User: How does this starting nanobody sit on its target, a Roseobacteraceae protein containing a transcriptional coactivator p15 (PC4) C-terminal domain?

Nanobody: QVQLVETGGGLVQAGGSLRLSCAASGNISIINIVGWYRQAPGKQRELVAAISSDDMTSYADSVQGRFTISRDNAKNAVYLQMNSLTPEDTAVYFCNAFLNRDGNPASDVDYWGQGTQVTVSS

Target: MIDLTKNRREVIRVRQREFNGQRIVDVRLFFPGADGEMCPSRKGLSVPLDRATDLADAIRAVTAQENVDDD

Predicted complex (target, then binder):
Amino acid sequence: MIDLTKNRREVIRVRQREFNGQRIVDVRLFFPGADGEMCPSRKGLSVPLDRATDLADAIRAVTAQENVDDD
Amino acid sequence: QVQLVETGGGLVQAGGSLRLSCAASGNISIINIVGWYRQAPGKQRELVAAISSDDMTSYADSVQGRFTISRDNAKNAVYLQMNSLTPEDTAVYFCNAFLNRDGNPASDVDYWGQGTQVTVSS
Repeated sequence: MIDLTKNRREVIRVRQREFNGQRIVDVRLFFPGADGEMCPSRKGLSVPLDRATDLADAIRAVTAQENVDDD
Repeated sequence: QVQLVETGGGLVQAGGSLRLSCAASGNISIINIVGWYRQAPGKQRELVAAISSDDMTSYADSVQGRFTISRDNAKNAVYLQMNSLTPEDTAVYFCNAFLNRDGNPASDVDYWGQGTQVTVSS
């Protein structure tokens, strides 16, 4: 599990999980709850483990772009 | 600028209930996290309930099952329903709002209310 700082309170948490017998990578916004626990928000997505590398490659590719994409 | 005002505190018998309200002067739907904190005399302030902008909630073990945090965007308010109160719940209760509007970490802001006293008699 790897946390990326988003702001003073929230983190982007990247973790591998198993859901219904399938391995996934979950990328999700977490917020601080009570008792020092980090809690999941509804903001995030899960990808099948065998597509996670494709997502990482796509993120690297768009990071290298000089121009922003249109809405 | 968001201003927060807590209401609903008071004196209540053990086993009783109170509902705290946190009214905001700004649009509460854009606030990232709202939390209810409490501070008893001689103790550090502690988070007892939190609600995210998408209505995910968290509770301290000491209040789980007895307290409920909720948000009403139409009334621009967050509530703390407190049931089955005990003397250990006696504290000043504070509302906190955490806001980050731009996605820029430099623009993080916390707002605090003045607090409302809750006293639970045995």

Advisor: With each chain numbered sequentially, not by an antibody scheme, CDR3 meets a basic target loop. Binder Phe98 lies against it, while Asp108 forms a salt bridge with target Arg8, and Asp110 with target Arg8 and Arg9. Binder Ile33 in CDR1 and Met56 in CDR2 rest on target Phe31, in a strand, and CDR2 also reaches target Arg42 and Lys43. All structures and mutation outcomes here are computed predictions, not measurements.

User: Does S58D with D108V undermine what the starting design does well?

Advisor: Yes, predicted binding falls sharply. In CDR2, Ser58 hydrogen-bonds to the backbone of target Ala34, while binder Asp108 holds target Arg8 by both charge and backbone. The variant has no reliable pose. Valine's lack of charge may matter, but so may the new aspartate. The parent, meaning the best design so far, is unchanged.

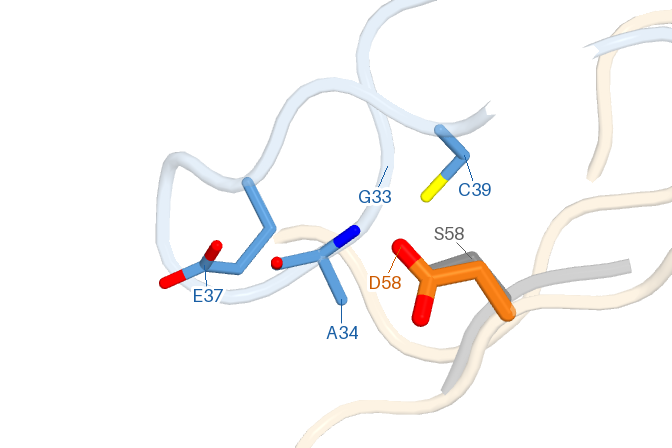
S58D on the parent's pose, with the old side chain gray, the new one orange, and target Gly33, Ala34, Glu37 and Cys39 blue. Only one of the repeated predictions is pictured each time, with dashes for its possible hydrogen bonds; the text goes by what most predictions agree on, which may be fewer bonds.

User: How does the I33L and N96Q variant bind compared with the parent?

Advisor: It is predicted to bind more tightly, and becomes the parent. Binder Leu33 keeps the hydrophobic contact with target Phe31 and Pro32 but leaves Arg9. In CDR3, Gln96 only grazes that arginine, to which Asn96 was hydrogen-bonded. Binder Asp108 gains contact with target Asn7, yet these shifts do not clearly explain the improvement.

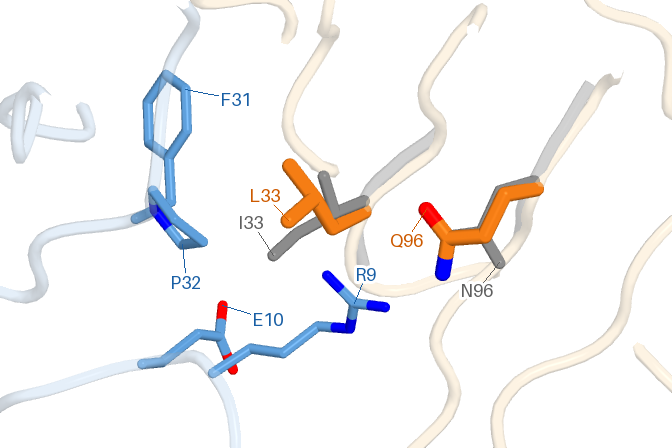
I33L and N96Q with target Arg9, Glu10, Phe31 and Pro32.

User: What would you anticipate from D108E with V109T?

Advisor: A steep decline in predicted binding. Binder Asp108 fits against target Asn7 and Arg8, whereas its neighbour Val109 hardly reaches that arginine. Glutamate keeps the charge, so its extra length may be the trouble, though the pose is uncertain and threonine could contribute.

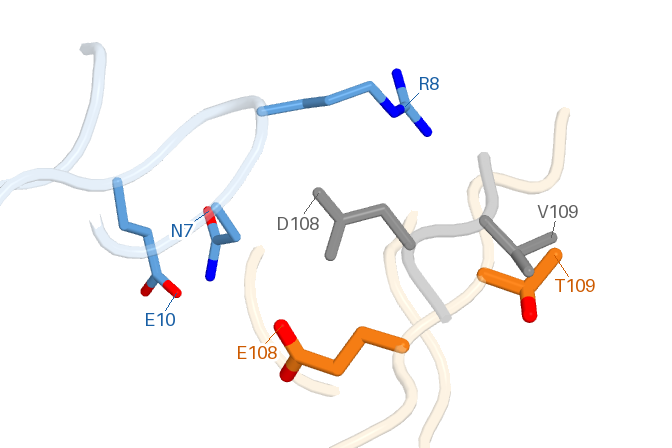
D108E and V109T on the parent's pose, near target Asn7, Arg8 and Glu10.

User: Would A50D make a stronger or weaker binder?

Advisor: Much weaker, by prediction. Ala50 in CDR2 just brushes target Pro32, and the variant cannot be placed with confidence. A carboxylate beside this nonpolar patch would probably shed water without adequate compensation.

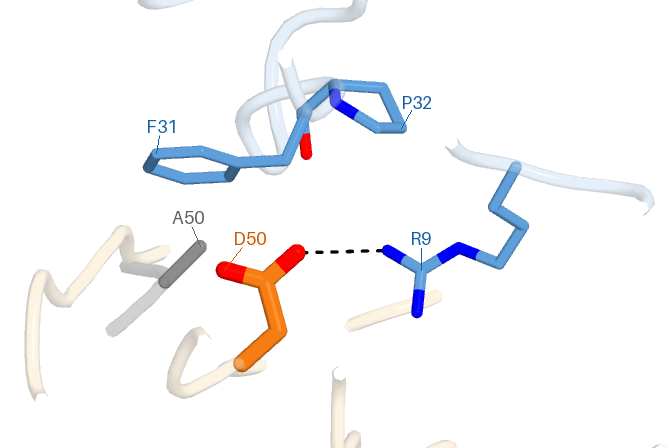
A50D with target Arg9, Phe31 and Pro32.

User: Do S53D and M56S undermine the parent's fit?

Advisor: Yes, severely in the prediction, leaving no dependable pose. In CDR2, Ser53 hydrogen-bonds to target Lys43, and Met56 lies across target Phe31, Ser41 and Arg42. Aspartate might seem suited to a lysine, but shortening methionine probably sacrifices packing. This round cannot separate the two effects.

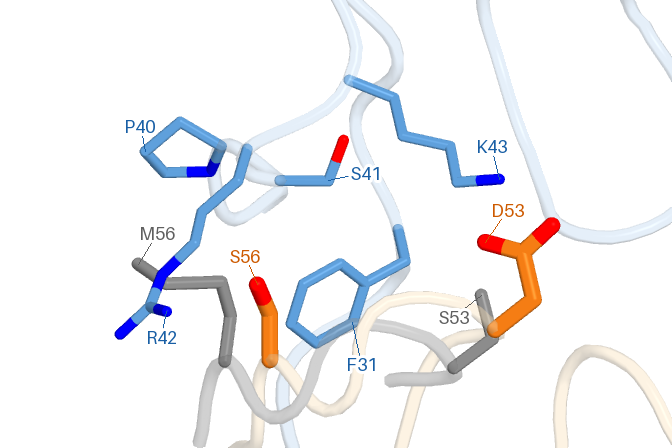
S53D and M56S with target Phe31, Ser41, Arg42 and Lys43.

User: Describe how the G103F and D108Y variant binds relative to the parent.

Advisor: It is expected to bind far more weakly, and its placement is unclear. Gly103 in CDR3 has no lasting target contact, though it may help the loop bend. Tyrosine at binder position 108 cannot keep the salt bridge to target Arg8, a plausible cost.

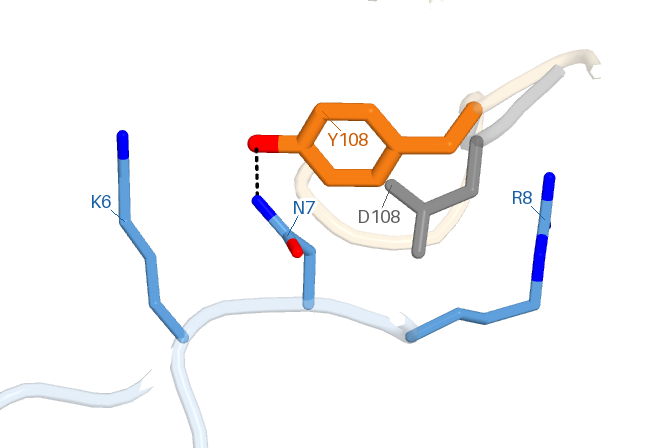
D108Y with target Lys6, Asn7 and Arg8.

User: What outcome would you expect for P105W?

Advisor: A decline in modelled binding. Pro105 in CDR3 skims target Lys6, while tryptophan settles against it, and binder Asp54 gains contact with target Lys43. The added contacts do not explain the loss; perhaps proline's rigidity supports the loop.

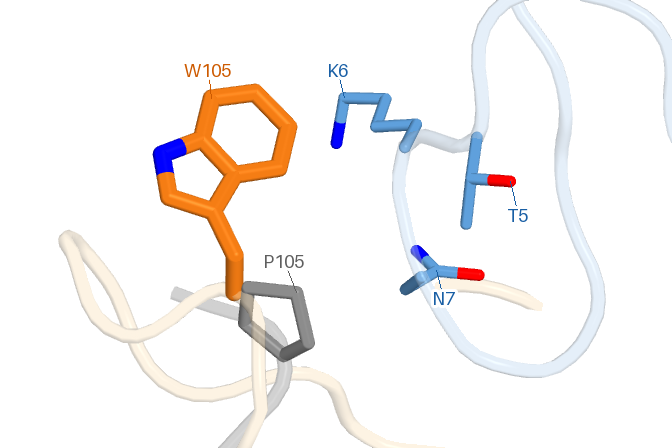
P105W with target Thr5, Lys6 and Asn7.

User: Would you call the Q96R variant stronger or weaker?

Advisor: Far weaker, as computed. Binder Gln96 sits at the edge of target Arg9, so an arginine could bring repulsion and crowding. That remains an inference, since no trustworthy pose emerges.

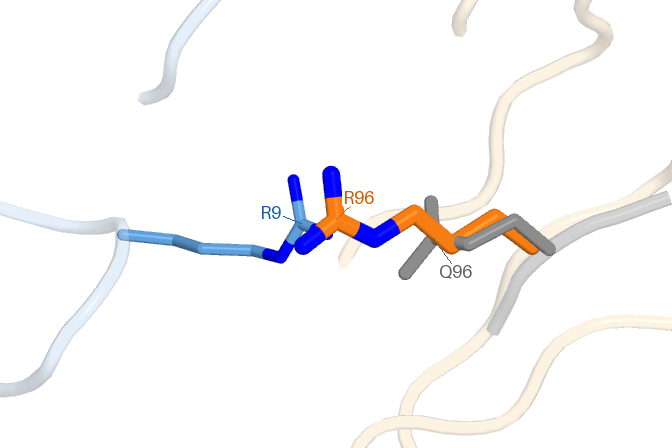
Q96R on the parent's pose, near target Arg9.

User: Does S52Y undermine what the parent does well?

Advisor: No, it builds on it, improving predicted binding, and is carried forward. Ser52 in CDR2 touches only target Phe31. Tyrosine keeps that contact, extends to target Glu10, Ser41 and Lys43, and hydrogen-bonds to the glutamate. Its ring and hydroxyl appear to suit this mixed aromatic and polar surface. Target Asn7 also gains a hydrogen bond from binder Asn100 and loses its packing with binder Asp108.

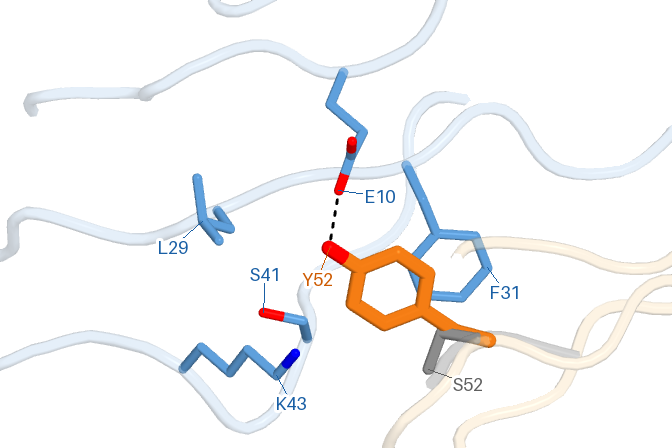
S52Y with target Glu10, Leu29, Phe31, Ser41 and Lys43.

User: How does the F98D variant compare with this parent?

Advisor: Its predicted binding is much weaker, with no settled pose. Phe98 in CDR3 rests against target Asn7 and Arg9. Although aspartate complements the loop's charge, it probably cannot replace the broad surface of a ring.

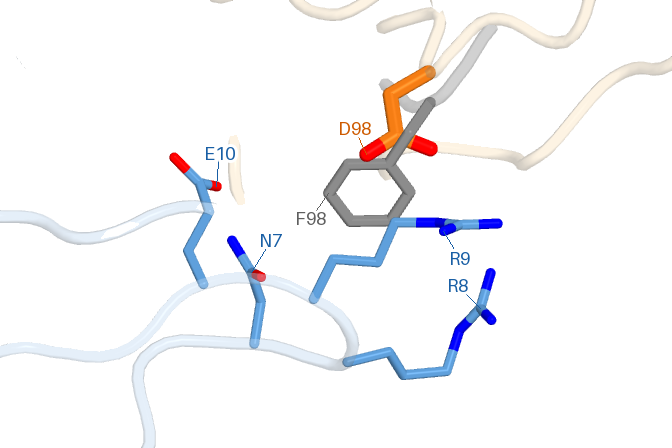
F98D on the parent's pose, near target Asn7, Arg8 and Arg9.

User: What would you anticipate from Y59L with P105F?

Advisor: A large drop in predicted binding. Tyr59 in CDR2 lightly touches target Ala34 and Asp35, and binder Pro105 now has no persistent contact. With the variant's pose unresolved, these marginal contacts offer no explanation.

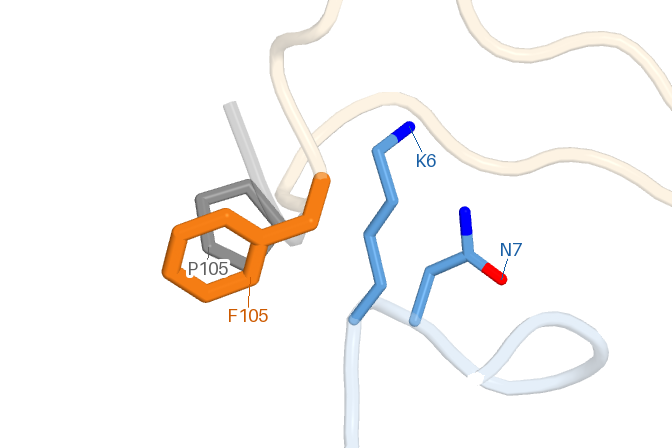
P105F on the parent's pose, near target Lys6 and Asn7.

User: Would N100S with P105F give a stronger or weaker binder?

Advisor: A much weaker one is predicted, again without a reliable pose. Asn100 in CDR3 hydrogen-bonds to target Asn7, which serine might alter. However, P105F is common to this round and the previous one, and P105W also fares poorly, so suspicion falls on replacing the proline.

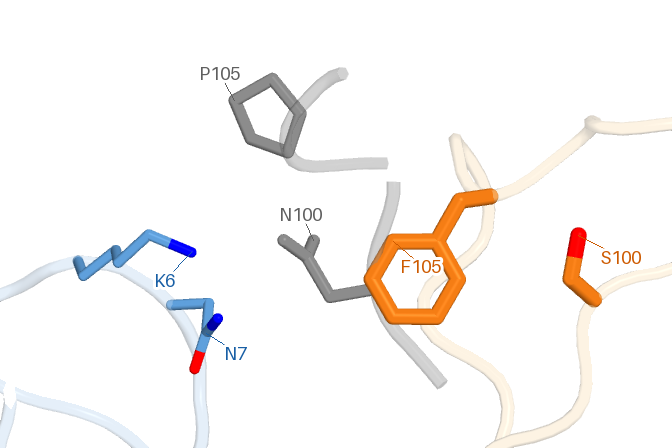
N100S and P105F on the parent's pose, near target Lys6 and Asn7.

User: Do N32Y and Y52V undermine the parent's interface?

Advisor: Yes, modelled binding suffers greatly. Binder Asn32, in CDR1, and Tyr52 both hydrogen-bond to target Glu10. Valine lacks tyrosine's reach and hydroxyl, and a ring replacing the asparagine may not fit. Either could leave the glutamate poorly paired, though there is no firm pose to show it.

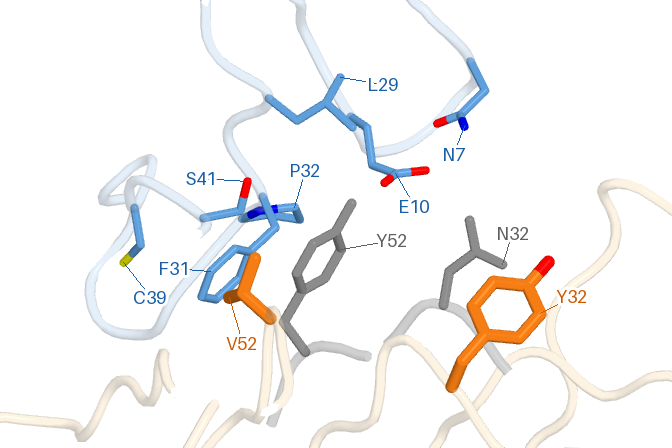
N32Y and Y52V on the parent's pose, near target Glu10, Phe31 and Ser41.

User: Describe binding with L33I and Y59F.

Advisor: It is predicted to be far weaker than the parent's, with uncertain placement. Binder Leu33 lies on target Phe31 and Pro32, while binder Tyr59 is peripheral. Isoleucine reaches that same patch in the starting design, and phenylalanine merely removes a hydroxyl, so the contacts leave this loss unexplained.

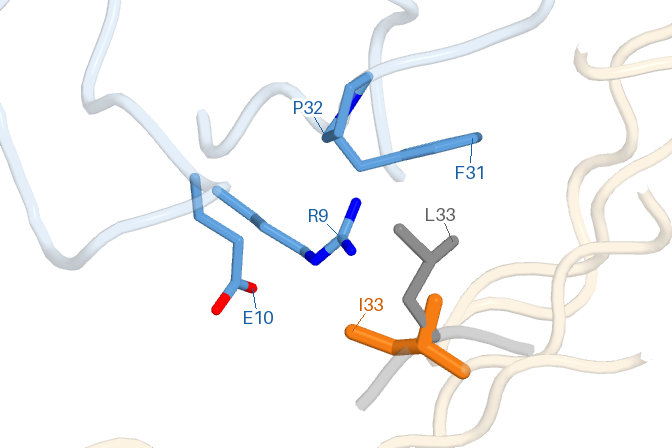
L33I on the parent's pose, near target Arg9, Phe31 and Pro32.

User: What would you expect from N100R with D108E?

Advisor: A major decline in computed binding, and no convincing pose. Binder Asn100 and Asp108 hydrogen-bond to target Asn7 and Arg8, respectively. Longer side chains may disturb that geometry, and arginine adds positive charge beside an already basic loop. Neither mutation is isolated here.

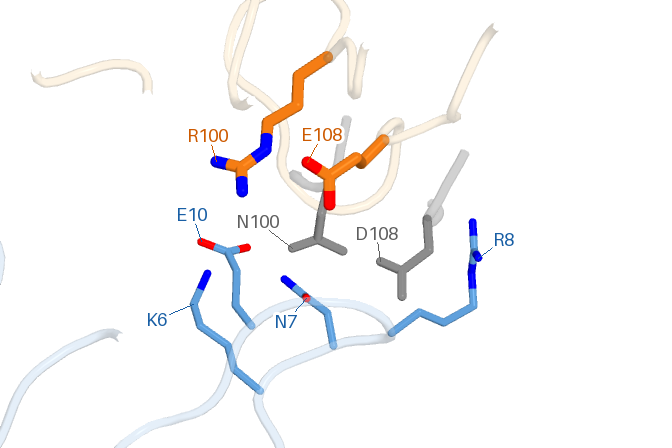
N100R and D108E on the parent's pose, near target Lys6, Asn7 and Arg8.

User: Is the binder stronger or weaker with L33W and N100H?

Advisor: Weaker, in the prediction. Binder Trp33 retains leucine's contacts, reaches target Arg9 and hydrogen-bonds to the backbone of target Pro32, while binder Gln96 gains a bond to that arginine. But binder His100 loses hold of target Asn7, and binder Asp108 loses its bond to the backbone of target Arg8. The losses along this loop may outweigh the gains.

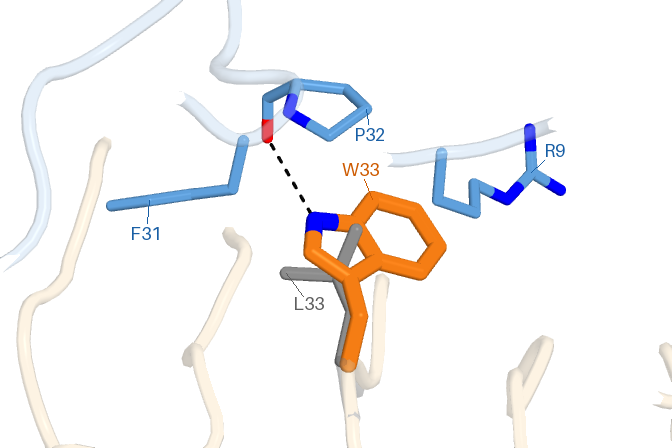
L33W with target Arg9, Phe31 and Pro32.

User: Does Y59W with F98Y undermine the parent?

Advisor: Yes, predicted binding deteriorates badly, and the pose is undetermined. Binder Phe98 sits against target Asn7 and Arg9, where an added hydroxyl may lack room. Alternatively, tryptophan may be too bulky where binder Tyr59 skirts target Ala34 and Asp35.

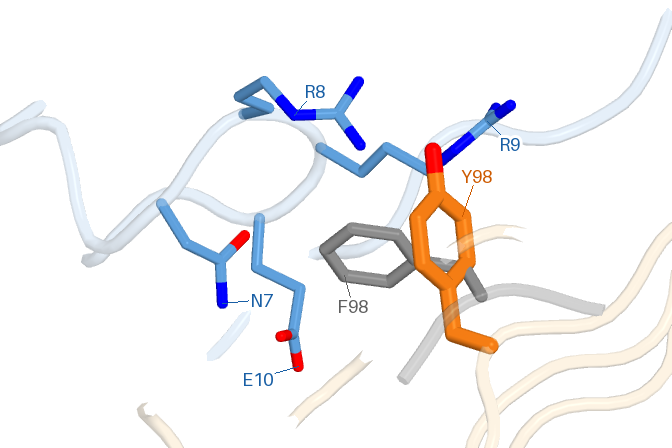
F98Y on the parent's pose, near target Asn7, Arg8 and Arg9.

User: How does the L99R variant bind by comparison?

Advisor: Far more weakly, as modelled, with no clear placement. Leu99 in CDR3 makes no consistent target contact, so the cause may be indirect, such as an altered loop shape or extra positive charge approaching a basic surface.

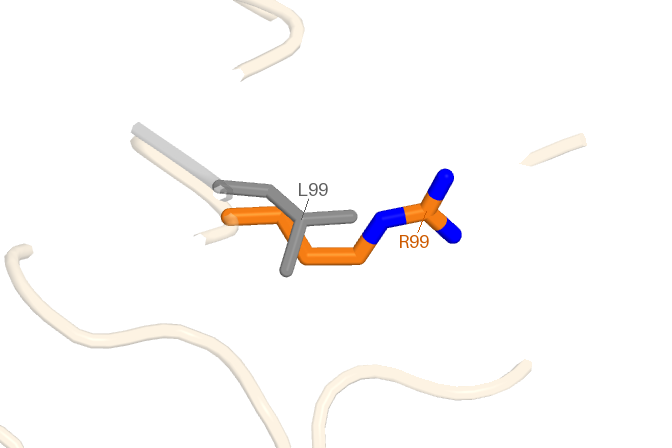
L99R on the parent's pose, with no target residue close enough to draw.

User: What would you anticipate from Y59L with N100S?

Advisor: An improvement in predicted binding, so both are kept. Binder Ser100 preserves the packing and hydrogen bond with target Asn7, binder Leu59 just brushes target Ala34, and binder Phe98 gains contact with target Arg8. The smaller serine may let CDR3 settle closer, but neither mutation earns the credit alone. Each fares badly alongside P105F on the same parent, which further implicates that mutation.

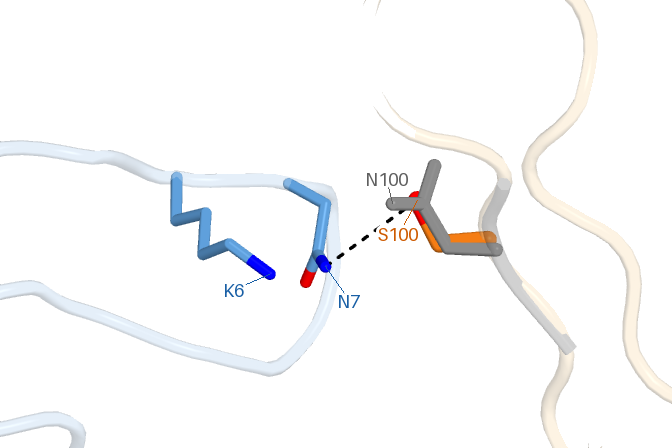
N100S with target Lys6 and Asn7.

User: Which design is best overall?

Advisor: The one carrying I33L, S52Y, Y59L, N96Q and N100S. It is predicted to bind far better than the start, with a confidently modelled interface.

Its sequence is: QVQLVETGGGLVQAGGSLRLSCAASGNISIINLVGWYRQAPGKQRELVAAIYSDDMTSLADSVQGRFTISRDNAKNAVYLQMNSLTPEDTAVYFCQAFLSRDGNPASDVDYWGQGTQVTVSS

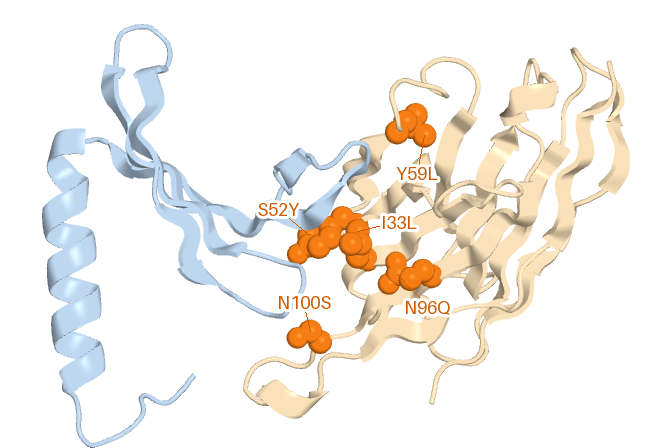
The final complex, with the target pale blue, the binder pale orange and side chains that differ from the start as orange spheres.

User: What does this target want from a binder?

Advisor: The predictions favor hydrophobic cover for target Phe31 from binder Leu33, Met56 and Tyr52, with the tyrosine joining binder Asn32 in hydrogen-bonding to target Glu10. Around them, the binder's short polar Ser53, Asp54 and Ser58 bond to target Lys43 and the backbones of target Arg42 and Ala34.

Along the target's basic loop, from Lys6 to Arg9, they favor a CDR3 with aromatic Phe98, a small polar residue at 100, and acidic Asp102, Asp108 and Asp110. In the final design, Asp102 pairs with target Lys6, Asp108 bonds to the backbone of target Arg8, and Asp110 pairs with target Arg8 and Arg9.

In the binder, they disfavor arginine at 96 or 99, aspartate at 50 or 98, and large aromatics in place of Pro105. Every round replacing Asp108 also fares far worse, even with glutamate, though always alongside another mutation.